Interviewer: The target is a CBS domain protein from Pseudonocardiaceae: MSTRSPSPVETATAHLSRRRTVGQVMRPPATIEPEAHLAAAAYMIEHLHDPALVVVDDDTREPVAMITAAEITRAVAHGRSPEDTRVSQVVTAKPVTVRADAVAEDAARLMLSHGIRHLPVVEGRRLVGMVELADLCRMSFAP

The starting nanobody, numbered sequentially, is: QVQLVESGGGLVQPGRSLRLSCAASGYTISDYSVAWYRQAPGKQRELVASIYLLDYTDYADSVKGRFTISRDNGKNTVYLQMNSLKPEDTAVYYCNVGDSDYWGQGTQVTVSS

Structure prediction before any mutation:
């Protein structure tokens, strides 16, 4: 007897189905303090590759919110001055987060279920990264 | 279904106090900023007090020093303590969670002799 070895297709399929963690695909986060003015947030977003900022408390380094161009645009549309408005005054909800050891597919499902494109990545309460839905898509197409 | 219920209004004499409550069901209120607004007859709804994430607070100039916004996360409730009430504080008071489009019925506060 011959015991049947897995075929090349079966081996490749098993490899392709191997799950990657959020930690393997995450990027360093861009951060901002809640007390910063909205103009500073806008400047940072304009110069980022990944245009989302994680709002962190300086003392704890915990993520307390997310701010994107959408929040800034809404504030200006509602008559707020970016020079006189703080980040804390325009962010309204604690962000959904994900652990670095979570499966990347589960993070994508979480983003889709909440209608969001960015997740802060944590270990315990500490911010360690950020993942975007596009990062997961890019990994799916990598050679 | 997500709900907000304002309560605690009433008729009081000038100089007295009331405490308003904003009780949430269907979500965790500590995950959101909360603001109290008021609307007097014939006027636009105006912001009175806000409690933001990390419990930063902010107040309209007309109520600063007299009103205090606070949370009790164990009761899933936000309060507005209103001291030294004046006739110009007469309005329907509303709470708004997370800058949403949802507005409850509000609670009437009337300050008169």
């Amino acid at each position: 007897m011959s015991t049947r070895s897995p075929s090349p297709v079966e081996t490749a399929t098993a490899h392709l189905s191997r799950r990657r963690t959020v930690g393997q695909v995450m990027r360093p986060p861009a951060t901002i303090e809640p007390e910063a003015h909205l103009a500073a947030a806008a400047y940072m977003i304009e110069h980022l590759h990944d245009p989302a900022l994680v709002v962190v408390d300086d003392d704890t380094r915990e993520p307390v919110a997310m701010i994107t161009a959408a929040e800034i645009t809404r504030a200006v549309a509602h008559g707020r001055s970016p020079e006189d408005t703080r980040v804390s005054q325009v962010v309204t909800a604690k962000p959904v987060t994900v652990r670095a050891d979570a499966v990347a597919e589960d993070a994508a499902r979480l983003m889709l279920s909440h209608g969001i494109r960015h997740l802060p990545v944590v270990e315990g309460r500490r911010l360690v990264g950020m993942v975007e839905l596009a990062d997961l898509c890019r990994m799916s197409f990598a050679p | 279904q997500v709900q907000l219920v304002e309560s605690g209004g009433g008729l009081v004499q000038p100089g007295r106090s009331l405490r308003l409550s904003c009780a949430a069901s269907g979500y965790t209120i500590s995950d959101y900023s909360v603001a109290w607004y008021r609307q007097a007859p014939g006027k636009q709804r105006e912001l009175v007090a806000s409690i933001y994430l990390l419990d930063y607070t902010d107040y309209a100039d007309s109520v600063k020093g007299r009103f205090t916004i606070s949370r009790d996360n164990g009761k899933n409730t936000v309060y507005l303590q209103m001291n030294s009430l004046k006739p110009e504080d007469t309005a329907v008071y509303y709470c708004n969670v997370g800058d949403s489009d949802y507005w409850g019925q509000g609670t009437q506060v009337t300050v008169s002799s």

All structures and binding outcomes here come from computation rather than experiment. What does p.Gly98Thr do in CDR3?

Designer: It scores far below the starting design. The backbone of the binder's Gly98 hydrogen-bonds to target Thr92, whereas the threonine variant has no reliable placement on the target. A branched side chain may crowd that close approach or restrict the loop's shape.

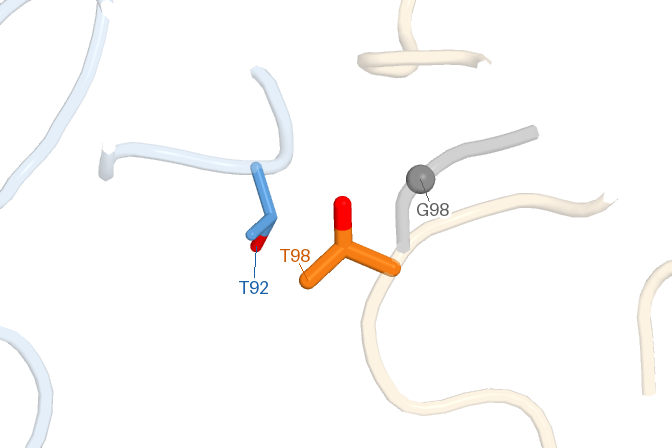
The change p.Gly98Thr near target Thr92, with the old side chain gray, the new one orange and target residues blue. In every panel, a dashed line is a polar contact in that particular model; the text counts only contacts that most of the models share.

Interviewer: What about p.Leu53Arg + p.Tyr56Asp in CDR2?

Designer: That is a large predicted loss. The binder's Leu53 lies against target Val91 and Ala93, while Tyr56 contacts target Pro34, Glu35 and Ser88, hydrogen-bonding to Glu35. The variant's position is uncertain. Arginine may suit the nonpolar patch poorly, and aspartate could repel Glu35, but their effects cannot be separated.

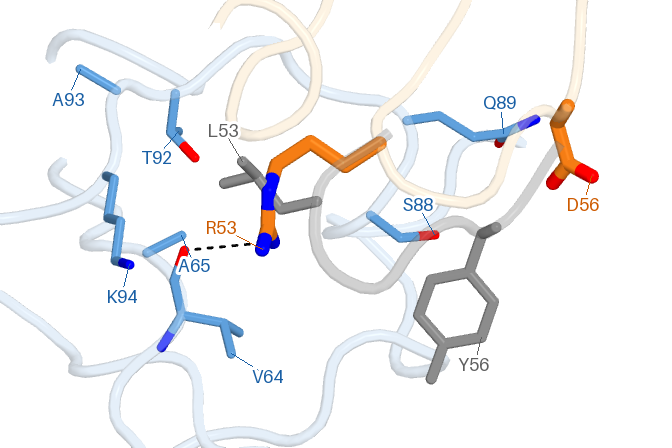
The changes p.Leu53Arg + p.Tyr56Asp, with target residues including Ser88, Gln89, Thr92 and Ala93.

Interviewer: And p.Tyr56Lys alone?

Designer: Predicted affinity rises, making this the parent sequence. Lysine trades tyrosine's packing and hydrogen bond for a salt bridge with target Glu35, so complementary charge probably helps. Elsewhere, binder Asp31 gains a salt bridge with target Lys94, and binder Leu53 reaches target Thr92.

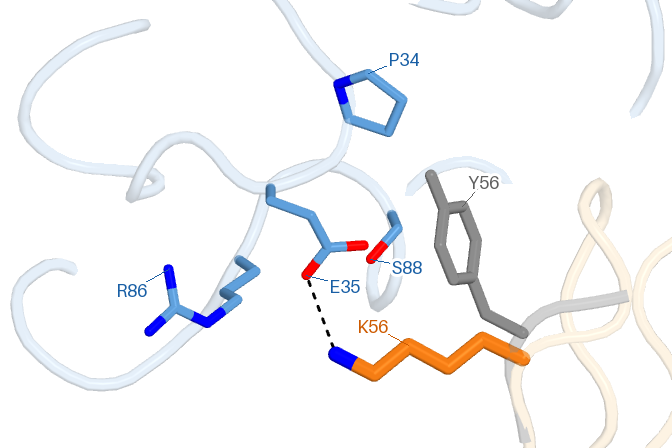
The change p.Tyr56Lys, with target Pro34, Glu35, Arg86 and Ser88.

Interviewer: How does p.Tyr32Asp fare in CDR1?

Designer: It scores far below the parent sequence. The binder's Tyr32 rests on target Ala93, and with aspartate the model finds no convincing complex. A short, charged side chain is probably a poor substitute for a ring against alanine's methyl group.

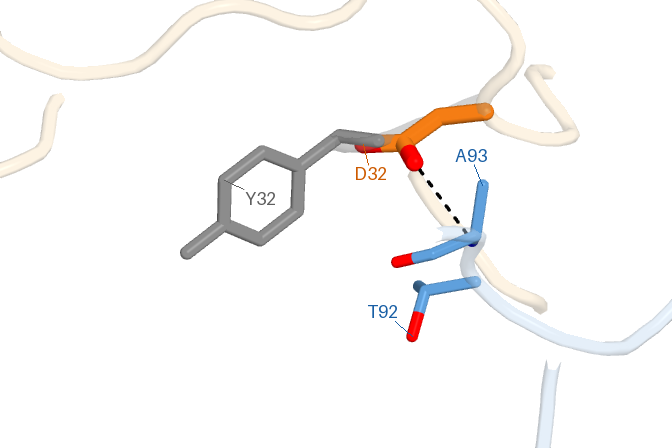
The change p.Tyr32Asp beside target Thr92 and Ala93.

Interviewer: What happens with p.Tyr32Gln?

Designer: Predicted affinity is again much lower. Glutamine is longer than aspartate and neutral, yet the arrangement with binder Tyr32 against target Ala93 still gives way to an uncertain one. That points to the missing ring more than to the added charge.

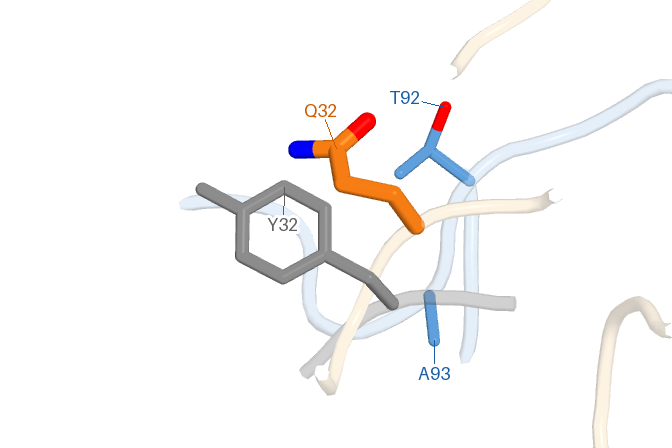
The change p.Tyr32Gln beside target Thr92 and Ala93.

Interviewer: Back in CDR2, what about p.Leu53Met?

Designer: It is computed to be unfavorable. The binder's leucine covers target Val91, Thr92 and Ala93, while methionine lies against Ala93 and Lys94. Both are hydrophobic, so leucine's branched shape may simply fit the patch around Val91 better.

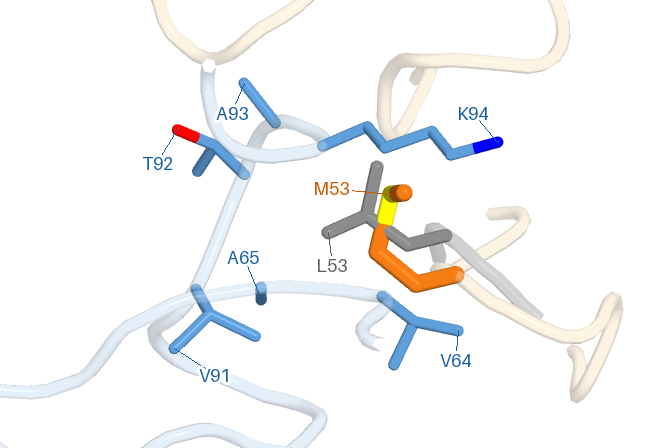
The change p.Leu53Met, with target residues including Val91, Thr92, Ala93 and Lys94.

Interviewer: And p.Tyr52Met + p.Gly98Asp, spanning CDR2 and CDR3?

Designer: Predicted affinity falls sharply. In the parent sequence, Tyr52 leans on target Gln89 and Gly98 makes its backbone hydrogen bond to target Thr92. The variant cannot be placed with confidence. As with threonine, a side chain at binder position 98 may be the trouble, though methionine could contribute.

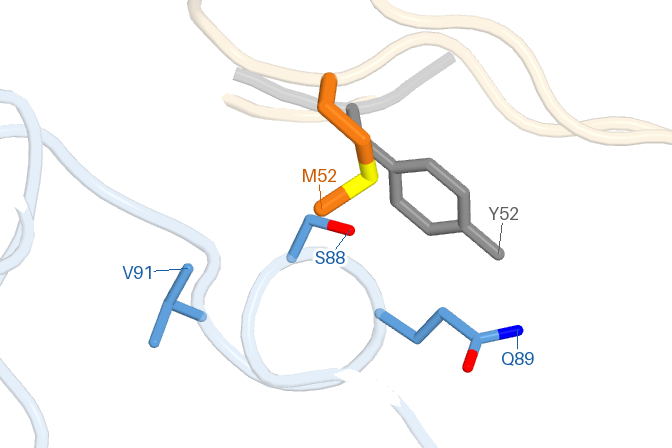
The change p.Tyr52Met near target Ser88, Gln89 and Val91.

Interviewer: What comes of p.Lys56His + p.Asp58Ser in CDR2?

Designer: The pair scores below the parent sequence. The binder's Lys56 salt bridge with target Glu35 becomes a glancing histidine contact. Binder Asp58 only grazes target Gln89, and serine has no lasting partner. Losing the charge pair plausibly matters, despite a new backbone hydrogen bond from binder Asp99 to target Arg74.

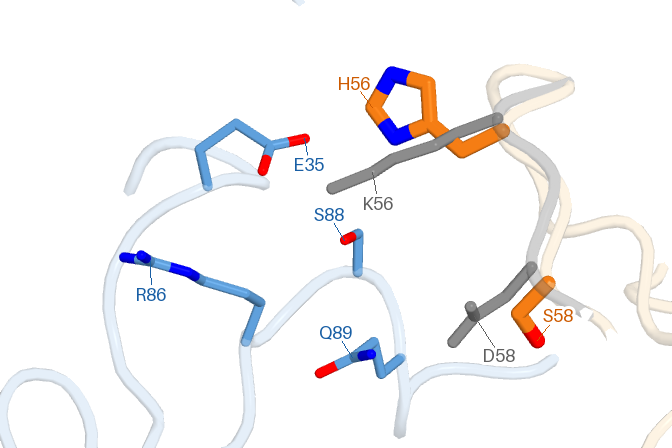
The changes p.Lys56His + p.Asp58Ser, with target Glu35, Arg86, Ser88 and Gln89.

Interviewer: How about p.Tyr32His?

Designer: It is a predicted loss, though milder than with aspartate or glutamine. Histidine keeps the binder's contact with target Ala93, so the contacts alone do not explain the drop. A ring seems useful here, and tyrosine's larger, less polar one may pack better.

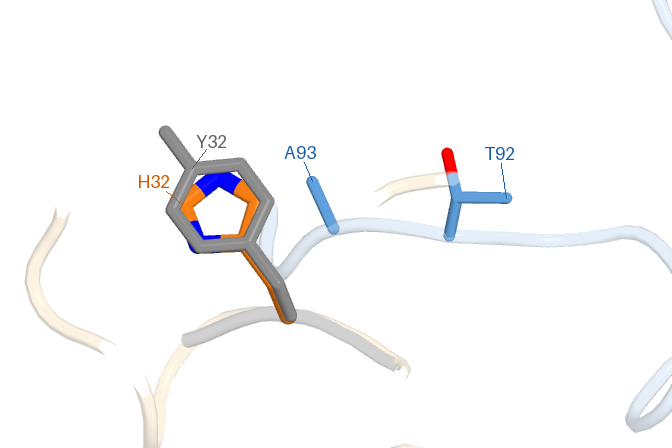
The change p.Tyr32His beside target Thr92 and Ala93.

Interviewer: What does p.Tyr52Asp do?

Designer: Predicted affinity is higher, and this becomes the parent sequence. The binder's tyrosine simply rests against target Gln89. Aspartate keeps that contact, forms a salt bridge with target Arg86, and both touches and hydrogen-bonds to target Ser88. A small acid appears well matched to this polar, positively charged spot.

The binder also shifts. Its Asp31 moves its backbone hydrogen bond from target Lys94 to Ala93, and its Tyr32 moves from target Ala93 to Thr92. Its Ser33 exchanges a backbone pairing with target Thr92 for a hydrogen bond to the backbone of Gln89.

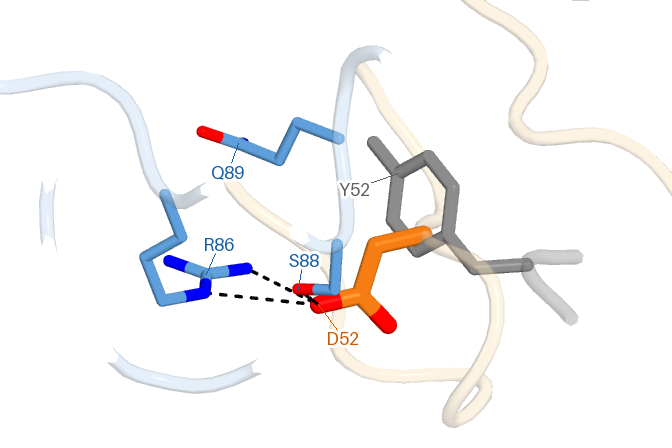
The change p.Tyr52Asp, with target Arg86, Ser88 and Gln89.

Interviewer: And p.Asp52Leu at that position?

Designer: Predicted affinity falls. Leucine touches target Gln89 but cannot reproduce aspartate's bonds to target Arg86 and Ser88. The binder's CDR1 slides back to its earlier backbone pairings with target Lys94 and Thr92, suggesting that the acid holds the shifted arrangement in place.

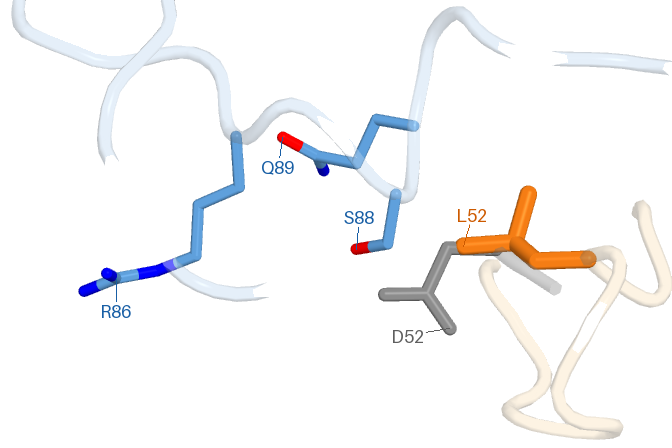
The change p.Asp52Leu, with target Arg86, Ser88 and Gln89.

Interviewer: What about p.Asp31Leu in CDR1?

Designer: It is computed to be strongly unfavorable. Leucine keeps the backbone hydrogen bond to target Ala93 and lies against Ala93 and Lys94, but aspartate's salt bridge with Lys94 disappears. Binder Leu54 also loses contact with target Glu35. Nonpolar packing apparently cannot replace the charge pair.

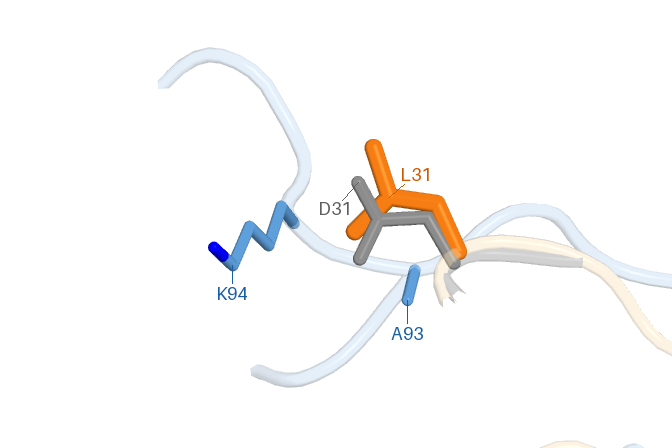
The change p.Asp31Leu beside target Ala93 and Lys94.

Interviewer: How does p.Asp52Thr + p.Asp101Glu compare?

Designer: It scores below the parent sequence. Threonine hydrogen-bonds to the backbone of target Ser88 and touches Gln89, but lacks the salt bridge with Arg86. In CDR3, binder Asp101 contacts target Arg74 and hydrogen-bonds to His78, while the longer glutamate makes no persistent contact. The binder shifts too, and its Asp31 loses the salt bridge with target Lys94. Either change could be responsible.

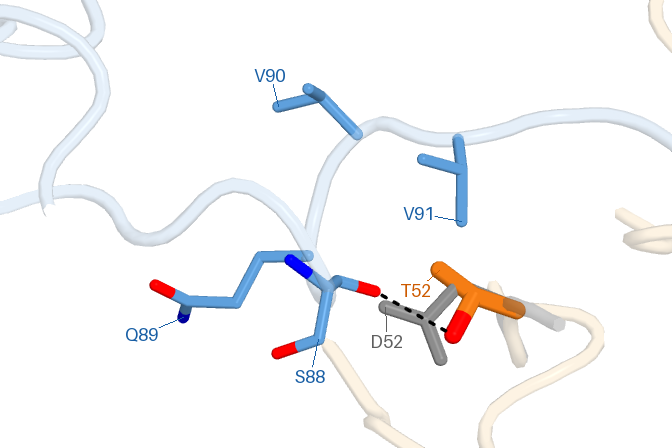
The change p.Asp52Thr near target Ser88, Gln89, Val90 and Val91, with the old binder overlaid on the new pose.

Interviewer: And p.Asp31Trp?

Designer: The predicted loss is large. The binder's Asp31 pairs with the backbone of target Ala93 and the charge of target Lys94, while tryptophan leaves no dependable model of the complex. Like leucine, it removes the negative charge, and its bulk may add crowding.

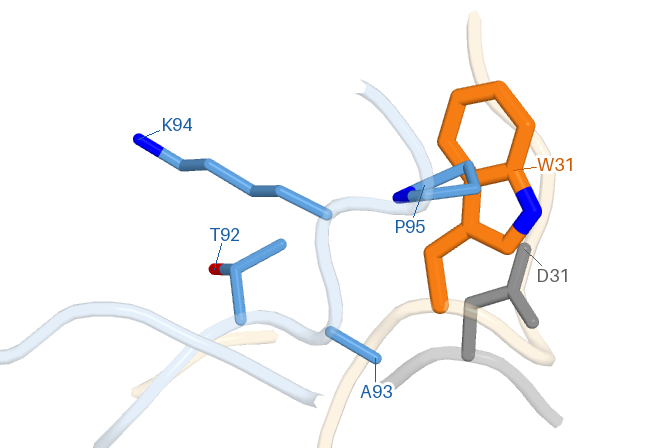
The change p.Asp31Trp, with target Thr92, Ala93, Lys94 and Pro95.

Interviewer: What happens with p.Asp52His?

Designer: Predicted affinity is lower. Histidine keeps contact with target Gln89, but the bonds to target Arg86 and Ser88 go, and the binder's CDR1 returns to its earlier pairings, as with leucine. Polarity alone seems insufficient at binder position 52, where the predictions prefer a negative charge.

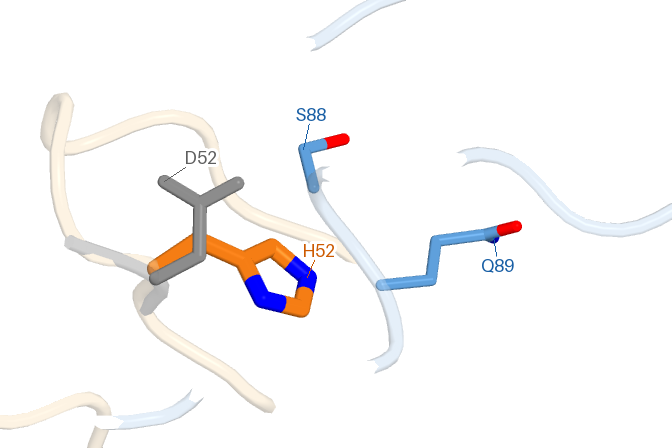
The change p.Asp52His near target Ser88 and Gln89, with the old binder overlaid on the new pose.

Interviewer: What about p.Ser33Pro + p.Asp99Ser, in CDR1 and CDR3?

Designer: That is a predicted gain, and both enter the parent sequence. The binder's Ser33 touches target Gln89 and hydrogen-bonds to its backbone. Proline gives up that bond but spreads across target Gln89, Val90 and Val91. Binder Asp99 has hydrogen bonds to target His78 and the Ala75 backbone, plus a salt bridge with Arg80, whereas serine retains only the contact with target Val90.

The binder's framework Tyr37 now meets target His78, while its Asp101 loses a hydrogen bond there. Proline's rigidity and nonpolar packing may outweigh the lost polar bonds, but neither change is isolated.

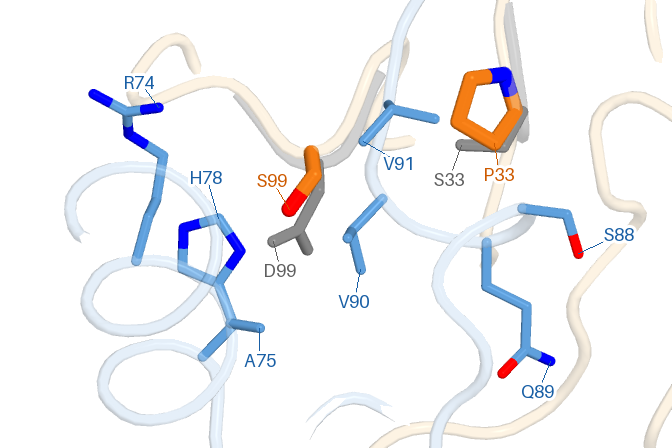
The changes p.Ser33Pro + p.Asp99Ser, with target residues including Ala75, His78, Gln89, Val90 and Val91.

Interviewer: And p.Leu54Gln + p.Asp58Ser in CDR2?

Designer: The variant scores below the parent sequence. The binder's Leu54 lies against target Pro34 and Glu35, and glutamine keeps the Pro34 contact while hydrogen-bonding to Glu35. Serine at binder position 58 preserves a hydrogen bond to target Gln89 but forfeits the salt bridge that aspartate now makes with Arg86. Lost charge pairing or reduced nonpolar packing could explain the result.

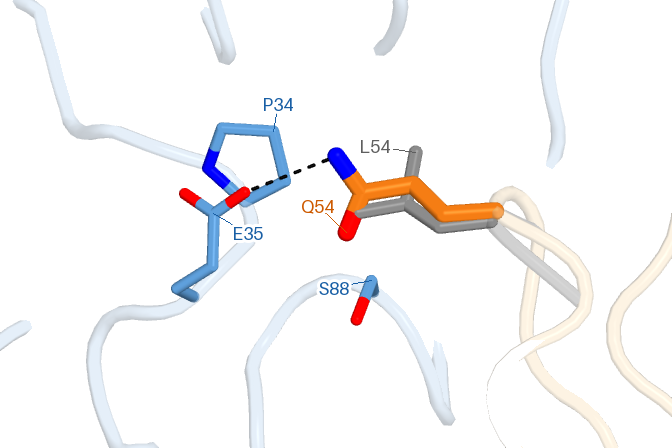
The change p.Leu54Gln, with target Pro34, Glu35 and Ser88.

Interviewer: Which design comes out best overall?

Designer: The one carrying p.Ser33Pro + p.Tyr52Asp + p.Tyr56Lys + p.Asp99Ser scores far above the start, with a confidently modelled interface: QVQLVESGGGLVQPGRSLRLSCAASGYTISDYPVAWYRQAPGKQRELVASIDLLDKTDYADSVKGRFTISRDNGKNTVYLQMNSLKPEDTAVYYCNVGSSDYWGQGTQVTVSS

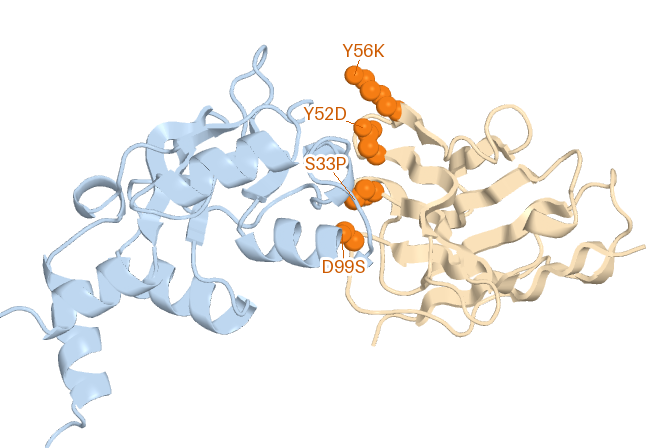
The whole final complex, with the target pale blue, the binder pale orange and side chains that differ from the start as orange spheres.

Interviewer: What does this target want from a binder?

Designer: The predictions favor close packing along target residues 88 to 94, flanked by complementary charges. The clearest preferences are for aspartate at binder position 31, facing target Lys94, and at 52, facing target Arg86 and Ser88. Binder Asp58 also pairs with Arg86. Lysine at binder position 56 is favored when introduced, though its salt bridge with target Glu35 is not evident in the final model.

For packing, they favor the binder's Tyr32 against target Thr92, its Leu53 against target Val91 and Ala93, and its Pro33 and Ser99, taken together, around target Val90. Binder Leu54 covers target Pro34 and Glu35. On the target's helix, Arg74 pairs with binder Asp101, and His78 meets the framework's Tyr37 and Trp103.

The predictions argue against neutralizing binder Asp31 or Asp52, replacing the ring of Tyr32, or swapping Leu53 for methionine. Adding a side chain at Gly98 is also disfavored, at least in the earlier binding arrangement.